The target is a YbaB/EbfC family nucleoid-associated protein from Methylobacter.

Target sequence: MKGNFMLKPKSKKKMNPQELGKIYKRQLDQAKQEFEQLEFPCESEGGEVKVVLTGRREIKTLTLAPEIMQGEKDRAEGLIIAVINQALTTVRDANIQLTDAVAKKFNAQYG

Starting nanobody, numbered sequentially along its chain: QVQLVESGGGLVQPGRSLRLSCAASGYPFGNPPMAWYRQAPGKQRELVASILLASFTDYADSVKGRFTISRDNGKNTVYLQMNSLKPEDTAVYYCNVVATNYWGQGTQVTVSS

A model of the two together, with the target as the first chain:
Amino acid sequence: MKGNFMLKPKSKKKMNPQELGKIYKRQLDQAKQEFEQLEFPCESEGGEVKVVLTGRREIKTLTLAPEIMQGEKDRAEGLIIAVINQALTTVRDANIQLTDAVAKKFNAQYG
Amino acid sequence: QVQLVESGGGLVQPGRSLRLSCAASGYPFGNPPMAWYRQAPGKQRELVASILLASFTDYADSVKGRFTISRDNGKNTVYLQMNSLKPEDTAVYYCNVVATNYWGQGTQVTVSS
């Protein structure tokens, strides 16, 4: 048995590829616009540095504990960089998961 | 410190319902994507449901049609409505901020006759 293809359930619409592409792009753009308003908290292990990033990858808040403000400059800078980079990674990974979810939902509806 | 606290677990008979809550507290908590996981004894933690956006939820096949994830951003709370509970739903349920290591301590759900 070779080349067996399963037809989609009757609940799925048949459209030409150009129409499907436009629908997919619109759904993806709408989801990304909503994603940009999400906020992502991240903090260092001891809570000395806290950030909140938006889904636009913009820093909304940065909070430094008094101890870090009075300590070594290089340590403070290193913690700040690490927390921001971790927060950026979190936002990127969440966006990838959103993109996958949009594709999955689209395929369930039309594919 | 950002903290996630689950509640609403308990012992129930098969076929009954429970509603779990996950309250976020601490540093001004944003509204990130959230998920519920569960871990039965001797098993790996598994994804149960996620809410990435209000209109983008996903569920494990074993709970589709029975469980519903929702959120109230005004209260920094995520819910899991669990209907038609089965013994195989017995587990500790954890909430999680997606793509992070922010986890709650868990709430026990036991479904037994």
């Amino acid at each position: 048995m070779k080349g067996n293809f399963m037809l989609k359930p009757k609940s799925k619409k048949k459209m030409n590829p150009q129409e499907l592409g436009k629908i997919y792009k619109r759904q993806l753009d709408q989801a990304k616009q909503e994603f940009e308003q999400l906020e992502f908290p991240c903090e260092s292990e001891g809570g000395e540095v806290k950030v909140v990033l938006t889904g636009r990858r913009e820093i909304k808040t940065l909070t430094l504990a008094p101890e870090i403000m009075q300590g070594e400059k290089d340590r403070a800078e290193g913690l700040i960089i690490a927390v921001i980079n971790q927060a950026l990674t979190t936002v990127r990974d969440a966006n990838i998961q959103l993109t996958d979810a949009v594709a999955k939902k689209f395929n369930a509806q039309y594919g | 410190q950002v903290q996630l606290v689950e509640s609403g677990g308990g012992l129930v008979q098969p076929g009954r319902s429970l509603r779990l809550s996950c309250a976020a507290s601490g540093y001004p908590f944003g509204n990130p994507p959230m998920a519920w996981y569960r871990q039965a004894p001797g098993k790996q933690r598994e994804l149960v449901a996620s809410i990435l956006l209000a209109s983008f939820t996903d569920y494990a096949d074993s709970v589709k049609g029975r469980f519903t994830i929702s959120r109230d951003n005004g209260k920094n709370t995520v819910y899991l409505q669990m209907n038609s509970l089965k013994p195989e739903d017995t587990a500790v349920y954890y909430c999680n901020v997606v793509a992070t290591n922010y986890w709650g301590q868990g709430t026990q759900v036991t479904v037994s006759s």

Every structure and outcome here is a computed prediction, with no experimental measurement behind it.

## Variant 1: L52F

Say we engineer L52F into the binder's CDR2. Gain, loss, or no real change in predicted binding?

Result: A large gain. Leucine packs against target Q97 and L98. Phenylalanine keeps both and reaches F35, L38 and A94, probably filling this largely hydrophobic patch better. This becomes the working design.

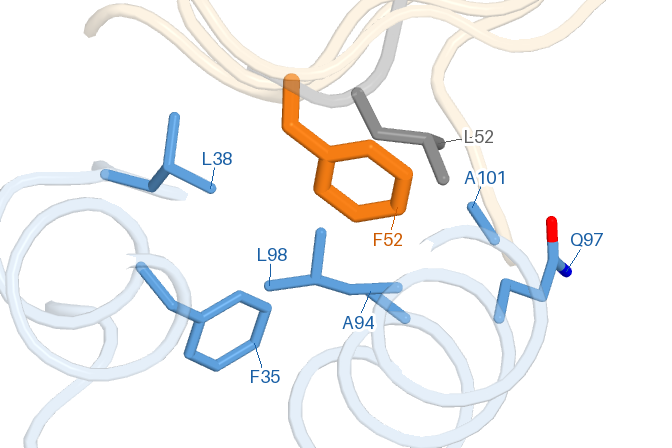
L52F beside target F35, L38, A94, Q97 and L98, with the old side chain gray, the new one orange and target residues blue. Dashes in these pictures mark polar contacts in a single prediction; a bond that most other predictions lack is treated as absent in the text.

## Variant 2: L53I and Y102F

Are L53I in CDR2 and Y102F in CDR3 expected to increase affinity?

Result: No, a decrease is expected. Isoleucine keeps target E34 but loses L38, and phenylalanine lacks the hydroxyl that bonded to the target's E43 backbone. Binder V2 and N31 also lose backbone hydrogen bonds. Either change could be responsible, and neither is kept.

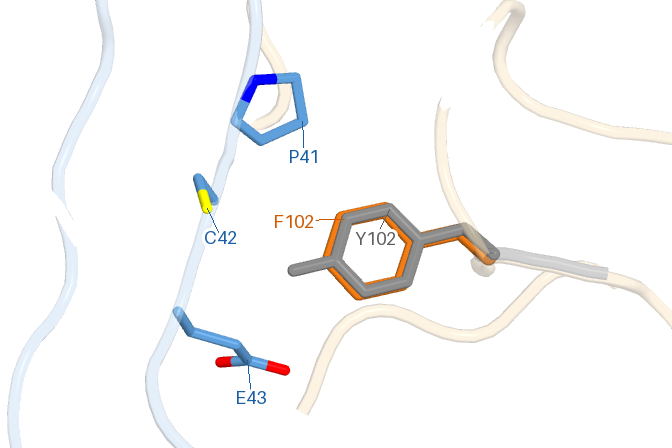
Y102F beside target P41, C42 and E43.

## Variant 3: P32T

Is P32T in CDR1 likely to strengthen binding?

Result: Yes, it is predicted to. Proline rests on target F40 and P41, whereas threonine hydrogen-bonds to the E39 backbone. Binder Y27 also gains a bond to E39. A small polar residue seems to suit this target strand, and T32 joins the working design.

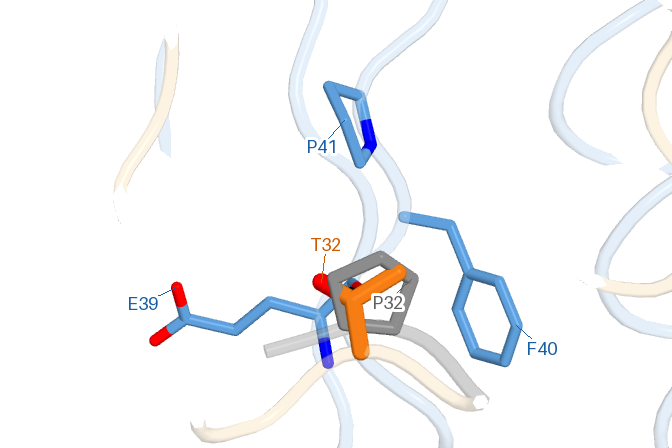
P32T beside target E39, F40 and P41.

## Variant 4: P33Y and F56M

Rate P33Y in CDR1 with F56M in CDR2: helps, hurts, or neutral?

Result: The pair hurts predicted binding badly and is dropped. Binder P33 sat against target L38 and F40, and F56 against L98, A101 and V102. The variant has no reliable binding pose, so its contacts cannot show which change matters.

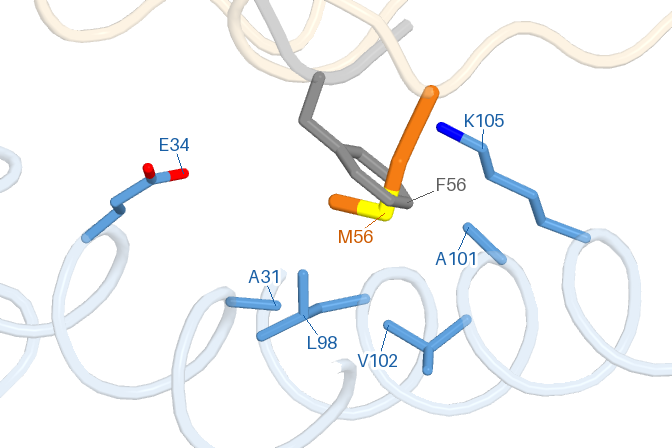
F56M beside target A31, E34, L98, A101, V102 and K105.

## Variant 5: N31G

Is N31G in CDR1 harmful or helpful to the complex?

Result: Very harmful, by prediction. Binder N31 forms a backbone-to-backbone hydrogen bond with target E39, while glycine only grazes L38. Neighbouring T32 loses its bond too. Glycine's flexibility may loosen the loop, so N31 stays.

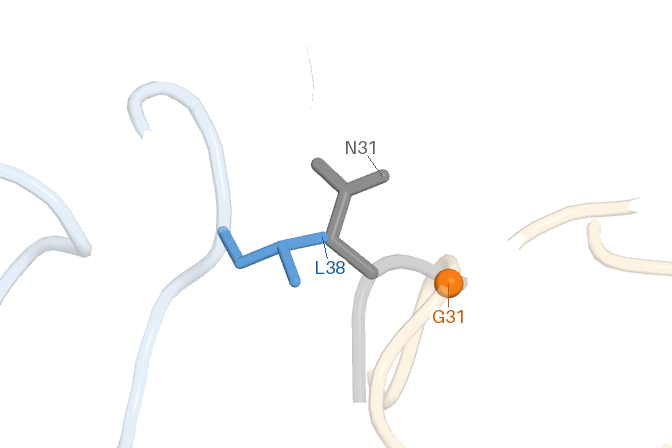
N31G near target L38, with the old binder laid onto the new pose.

## Variant 6: V98I and A99V

How do V98I and A99V, both in CDR3, affect recognition of the target?

Result: Predicted recognition suffers greatly. Both original residues touch target A94, and neither replacement does, although V99 retains T90 and D93. There may be little room for extra bulk against this helix. The pair is discarded.

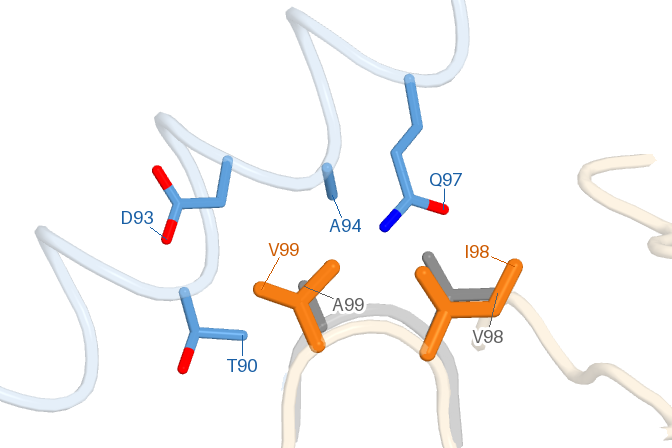
V98I and A99V beside target T90, D93, A94 and Q97.

## Variant 7: N31W

Say we put N31W into CDR1. Gain, loss, or no real change?

Result: A large predicted loss. The original backbone pairs with target E39, but with tryptophan no dependable pose emerges. The bulky ring may not fit so close to the strand. N31 is retained.

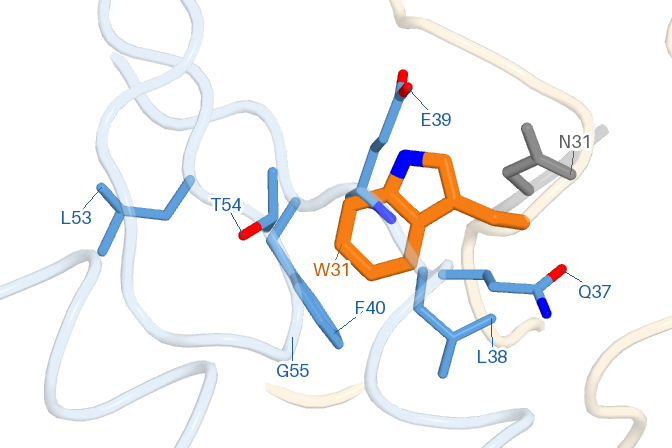
N31W laid onto the earlier design's pose, near target Q37, L38, E39 and F40.

## Variant 8: F52L

Is F52L, restoring the original CDR2 residue, expected to increase affinity?

Result: No, a large decrease is expected. Leucine still meets target Q97 and L98 but falls short of L38, and binder V98 loses target A94. The ring's reach appears important in this setting, so F52 stays.

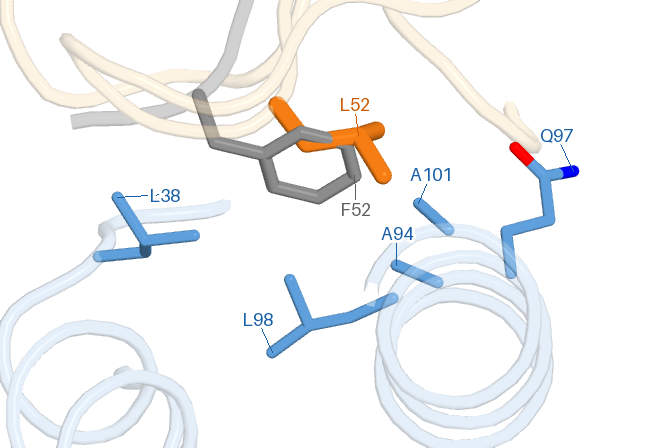
F52L beside target L38, A94, Q97, L98 and A101.

## Variant 9: A54P and A99G

Are A54P in CDR2 and A99G in CDR3 likely to strengthen binding?

Result: No, they are predicted to weaken it greatly. Binder position 54 has no lasting contact either way. G99 keeps the backbone bond to target T90 but loses alanine's packing on T90, D93 and A94. The missing methyl may matter, or proline may distort CDR2. Neither is kept.

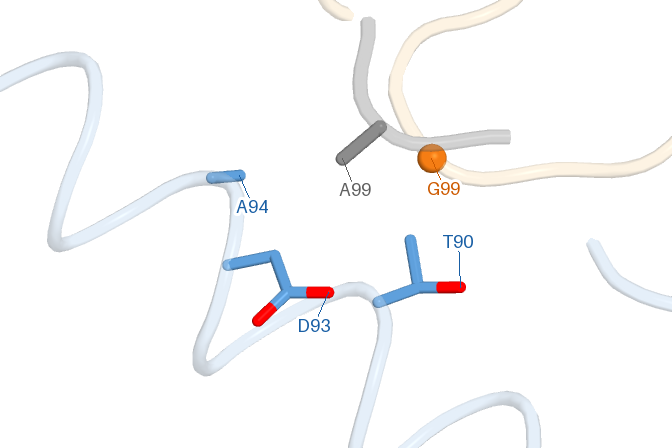
A99G beside target T90, D93 and A94.

## Variant 10: L53T and N101D

Rate L53T in CDR2 with N101D in CDR3: helps, hurts, or neutral?

Result: The pair helps predicted binding, and both enter the working design. T53 trades packing on target E34 and L38 for a hydrogen bond to E34. Binder F56 gains target Q30, A31 and E34, while F52 leaves L38. Binder position 101 makes no consistent contact before or after. The new bond is a plausible cause, but neither change is tested alone.

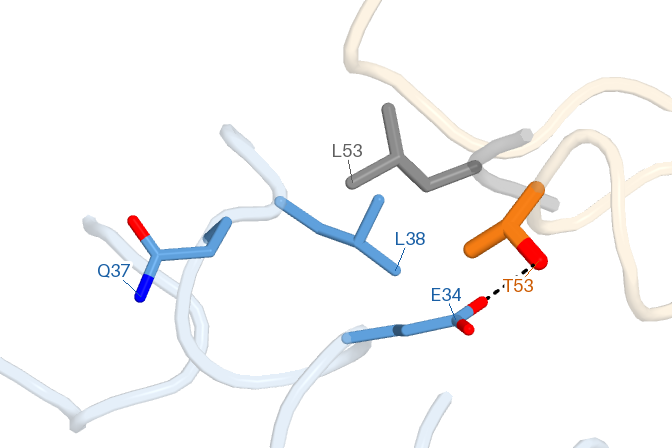
L53T beside target E34, Q37 and L38.

## Variant 11: P33E and Y59L

Are P33E in CDR1 and Y59L in CDR2 harmful or helpful?

Result: Very harmful in the prediction, leaving no trustworthy pose. Binder P33 covered target L38 and F40, and Y59 made a backbone bond to K104. A charge against those hydrophobic residues could be costly, though leucine may share the blame. Both are dropped.

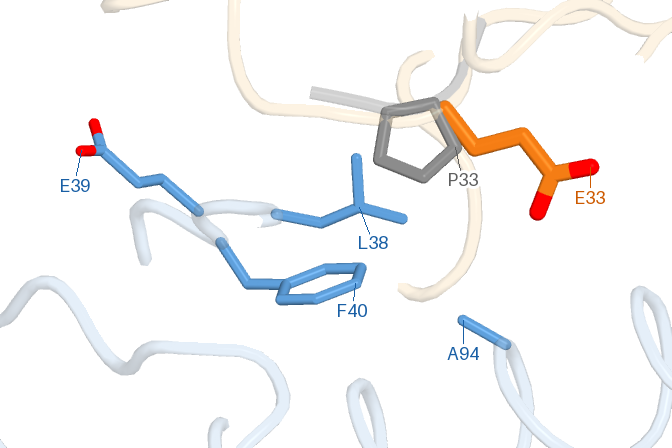
P33E laid onto the earlier design's pose, near target L38, E39, F40 and A94.

## Variant 12: F52K

What does F52K in CDR2 do to recognition?

Result: Predicted recognition suffers severely, and the binder finds no convincing pose. Phenylalanine lay against target Q97 and L98, where lysine's charge would probably be partly buried without a partner. F52 remains.

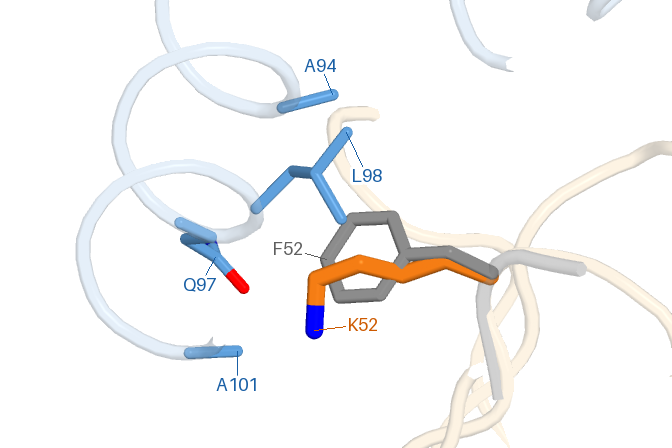
F52K laid onto the earlier design's pose, near target A94, Q97, L98 and A101.

## Variant 13: Y27H

Say we engineer Y27H into CDR1. Gain, loss, or no real change?

Result: No real change is predicted. Histidine keeps the packing on target P41 and V52 but loses tyrosine's contact and hydrogen bond with E39, suggesting that this bond is dispensable. The working design keeps Y27.

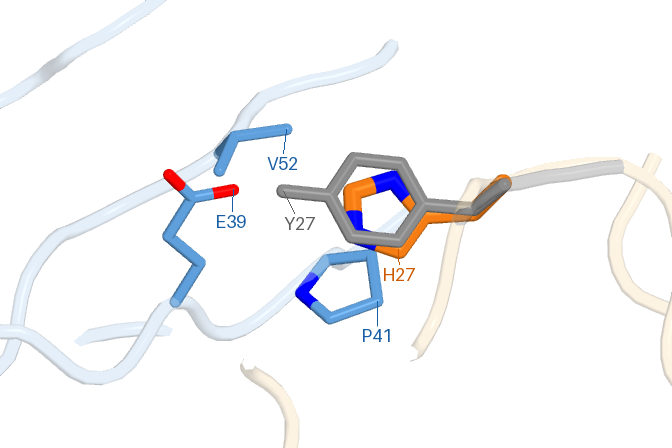
Y27H beside target E39, P41 and V52.

## Variant 14: T32S and F52L

Are T32S in CDR1 and F52L in CDR2 expected to increase affinity?

Result: No, little change is expected, and neither is adopted. Serine preserves the bond to the target's E39 backbone, and leucine keeps Q97 and L98. F52L was costly in variant 8, but here the ring has no L38 contact to lose, and binder T53 picks up target L98. That may explain the tolerance, or serine may compensate.

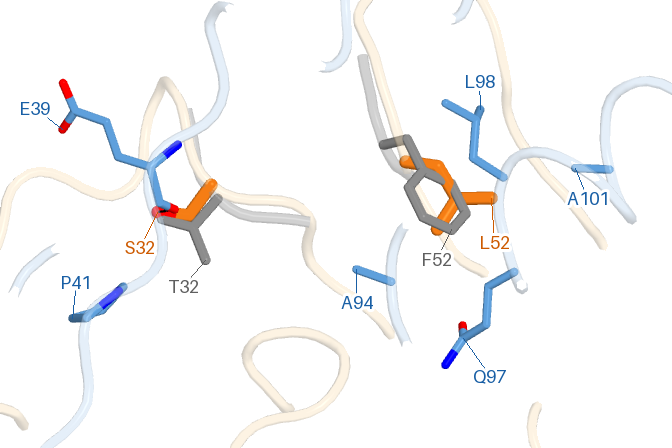
T32S and F52L beside target E39, P41, A94, Q97, L98 and A101.

## Variant 15: V98Q

Is V98Q in CDR3 likely to strengthen binding?

Result: No, predicted binding weakens. Glutamine hydrogen-bonds to target Q97 but gives up valine's contact with A94, and binder A99 loses target D93. Compact packing seems worth more here than the added bond, so V98 stays.

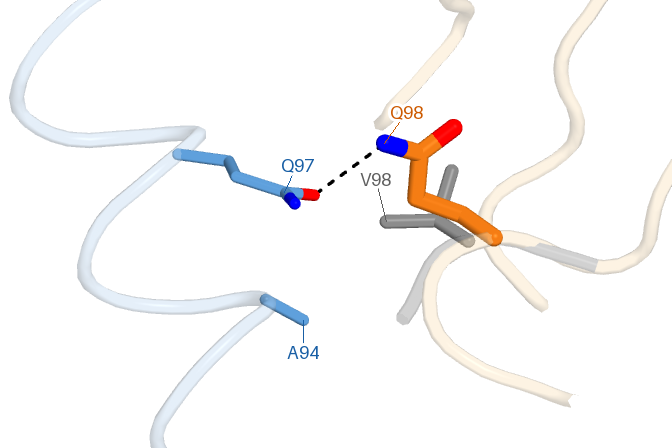
V98Q beside target A94 and Q97.

## Variant 16: D58K

Rate D58K in CDR2: helps, hurts, or neutral?

Result: It hurts predicted binding badly and is rejected. Aspartate forms a salt bridge with target K104. Lysine pairs with target D100 instead but sits near K104's positive charge, and binder Y59 and D61 lose their links to K104. Repulsion is a likely cause.

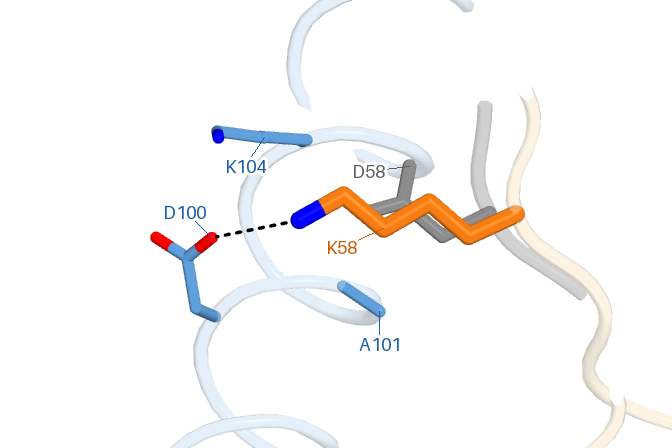
D58K beside target D100, A101 and K104.

## Variant 17: D58N

Is D58N in CDR2 harmful or helpful?

Result: Neither; the prediction is roughly neutral. Asparagine keeps target A101 and loses the K104 salt bridge, while binder D61 retains its own. Avoiding a positive charge here apparently matters more than supplying a negative one. D58 stays.

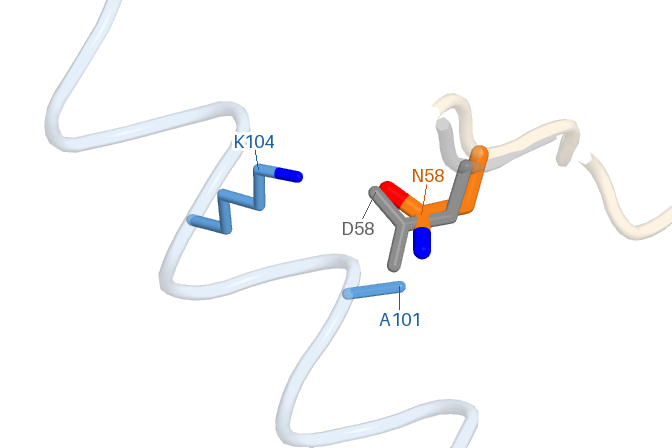
D58N beside target A101 and K104.

## Variant 18: T53P

How does T53P in CDR2 affect recognition?

Result: Predicted recognition suffers. Proline touches target L38 but cannot donate threonine's hydrogen bond to E34, and binder F56 slips off Q30 and A31. The lost bond or an altered loop shape could be responsible. T53 is retained.

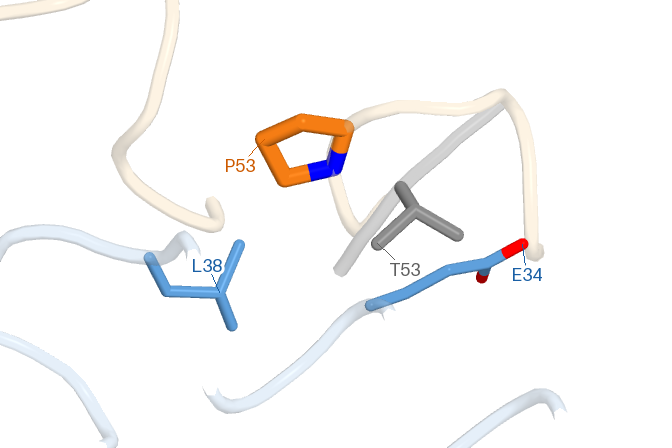
T53P beside target E34 and L38.

## Variant 19: T32N

Say we put T32N into CDR1. Gain, loss, or no real change?

Result: A predicted loss, so T32 stays. Asparagine only brushes target E39, F40 and P41, missing the bond to the E39 backbone. Polarity alone seems insufficient: the short hydroxyl side chains of threonine and serine both make that bond.

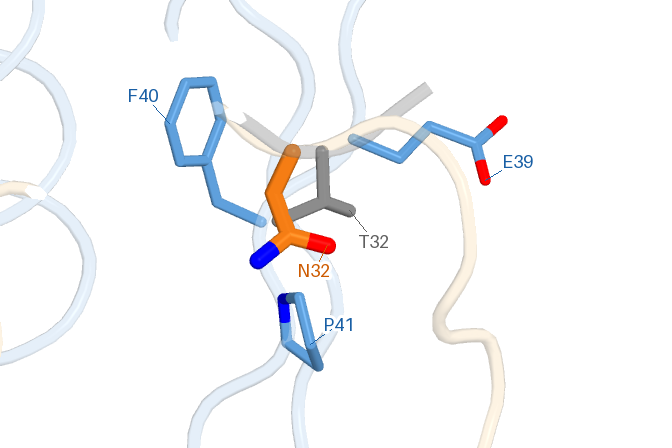
T32N beside target E39, F40 and P41.

## What this target wants

The best design is variant 10, which carries P32T, L52F, L53T and N101D. It has a confidently modelled interface and is predicted to bind far better than the start.

Final sequence: QVQLVESGGGLVQPGRSLRLSCAASGYPFGNTPMAWYRQAPGKQRELVASIFTASFTDYADSVKGRFTISRDNGKNTVYLQMNSLKPEDTAVYYCNVVATDYWGQGTQVTVSS

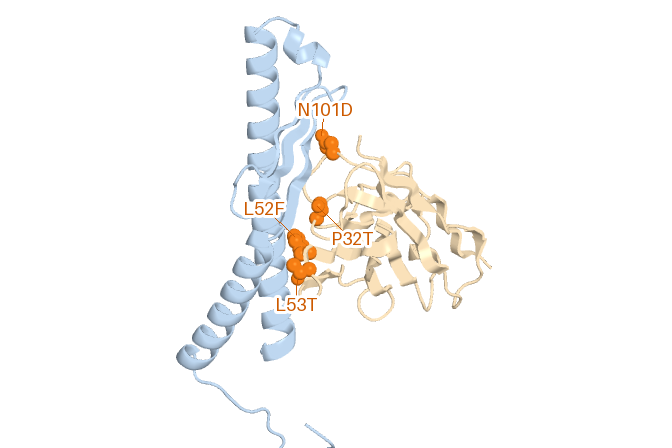
The final complex, with the target pale blue, the binder pale orange and side chains that differ from the start as orange spheres.

Along the target's L38 to E43 strand, the predictions favor N31 and a small hydroxyl residue at binder position 32, both bonding to the E39 backbone. They disfavor glycine or tryptophan at 31 and asparagine at 32, while position 27 accepts tyrosine or histidine.

Against the helices, they favor a hydrophobic residue at binder position 52, with phenylalanine the safest and lysine one to avoid. Threonine suits position 53, facing target E34. Compact V98 and A99 suit the surface around target T90 and A94. Near target K104, binder position 58 can be acidic or a neutral amide, but a positive charge is disfavored.

Binder P33, F56, Y59 and Y102 also hold the modelled interface. Replacing them fares worse each time, but always alongside another change, so the case for keeping each is less certain.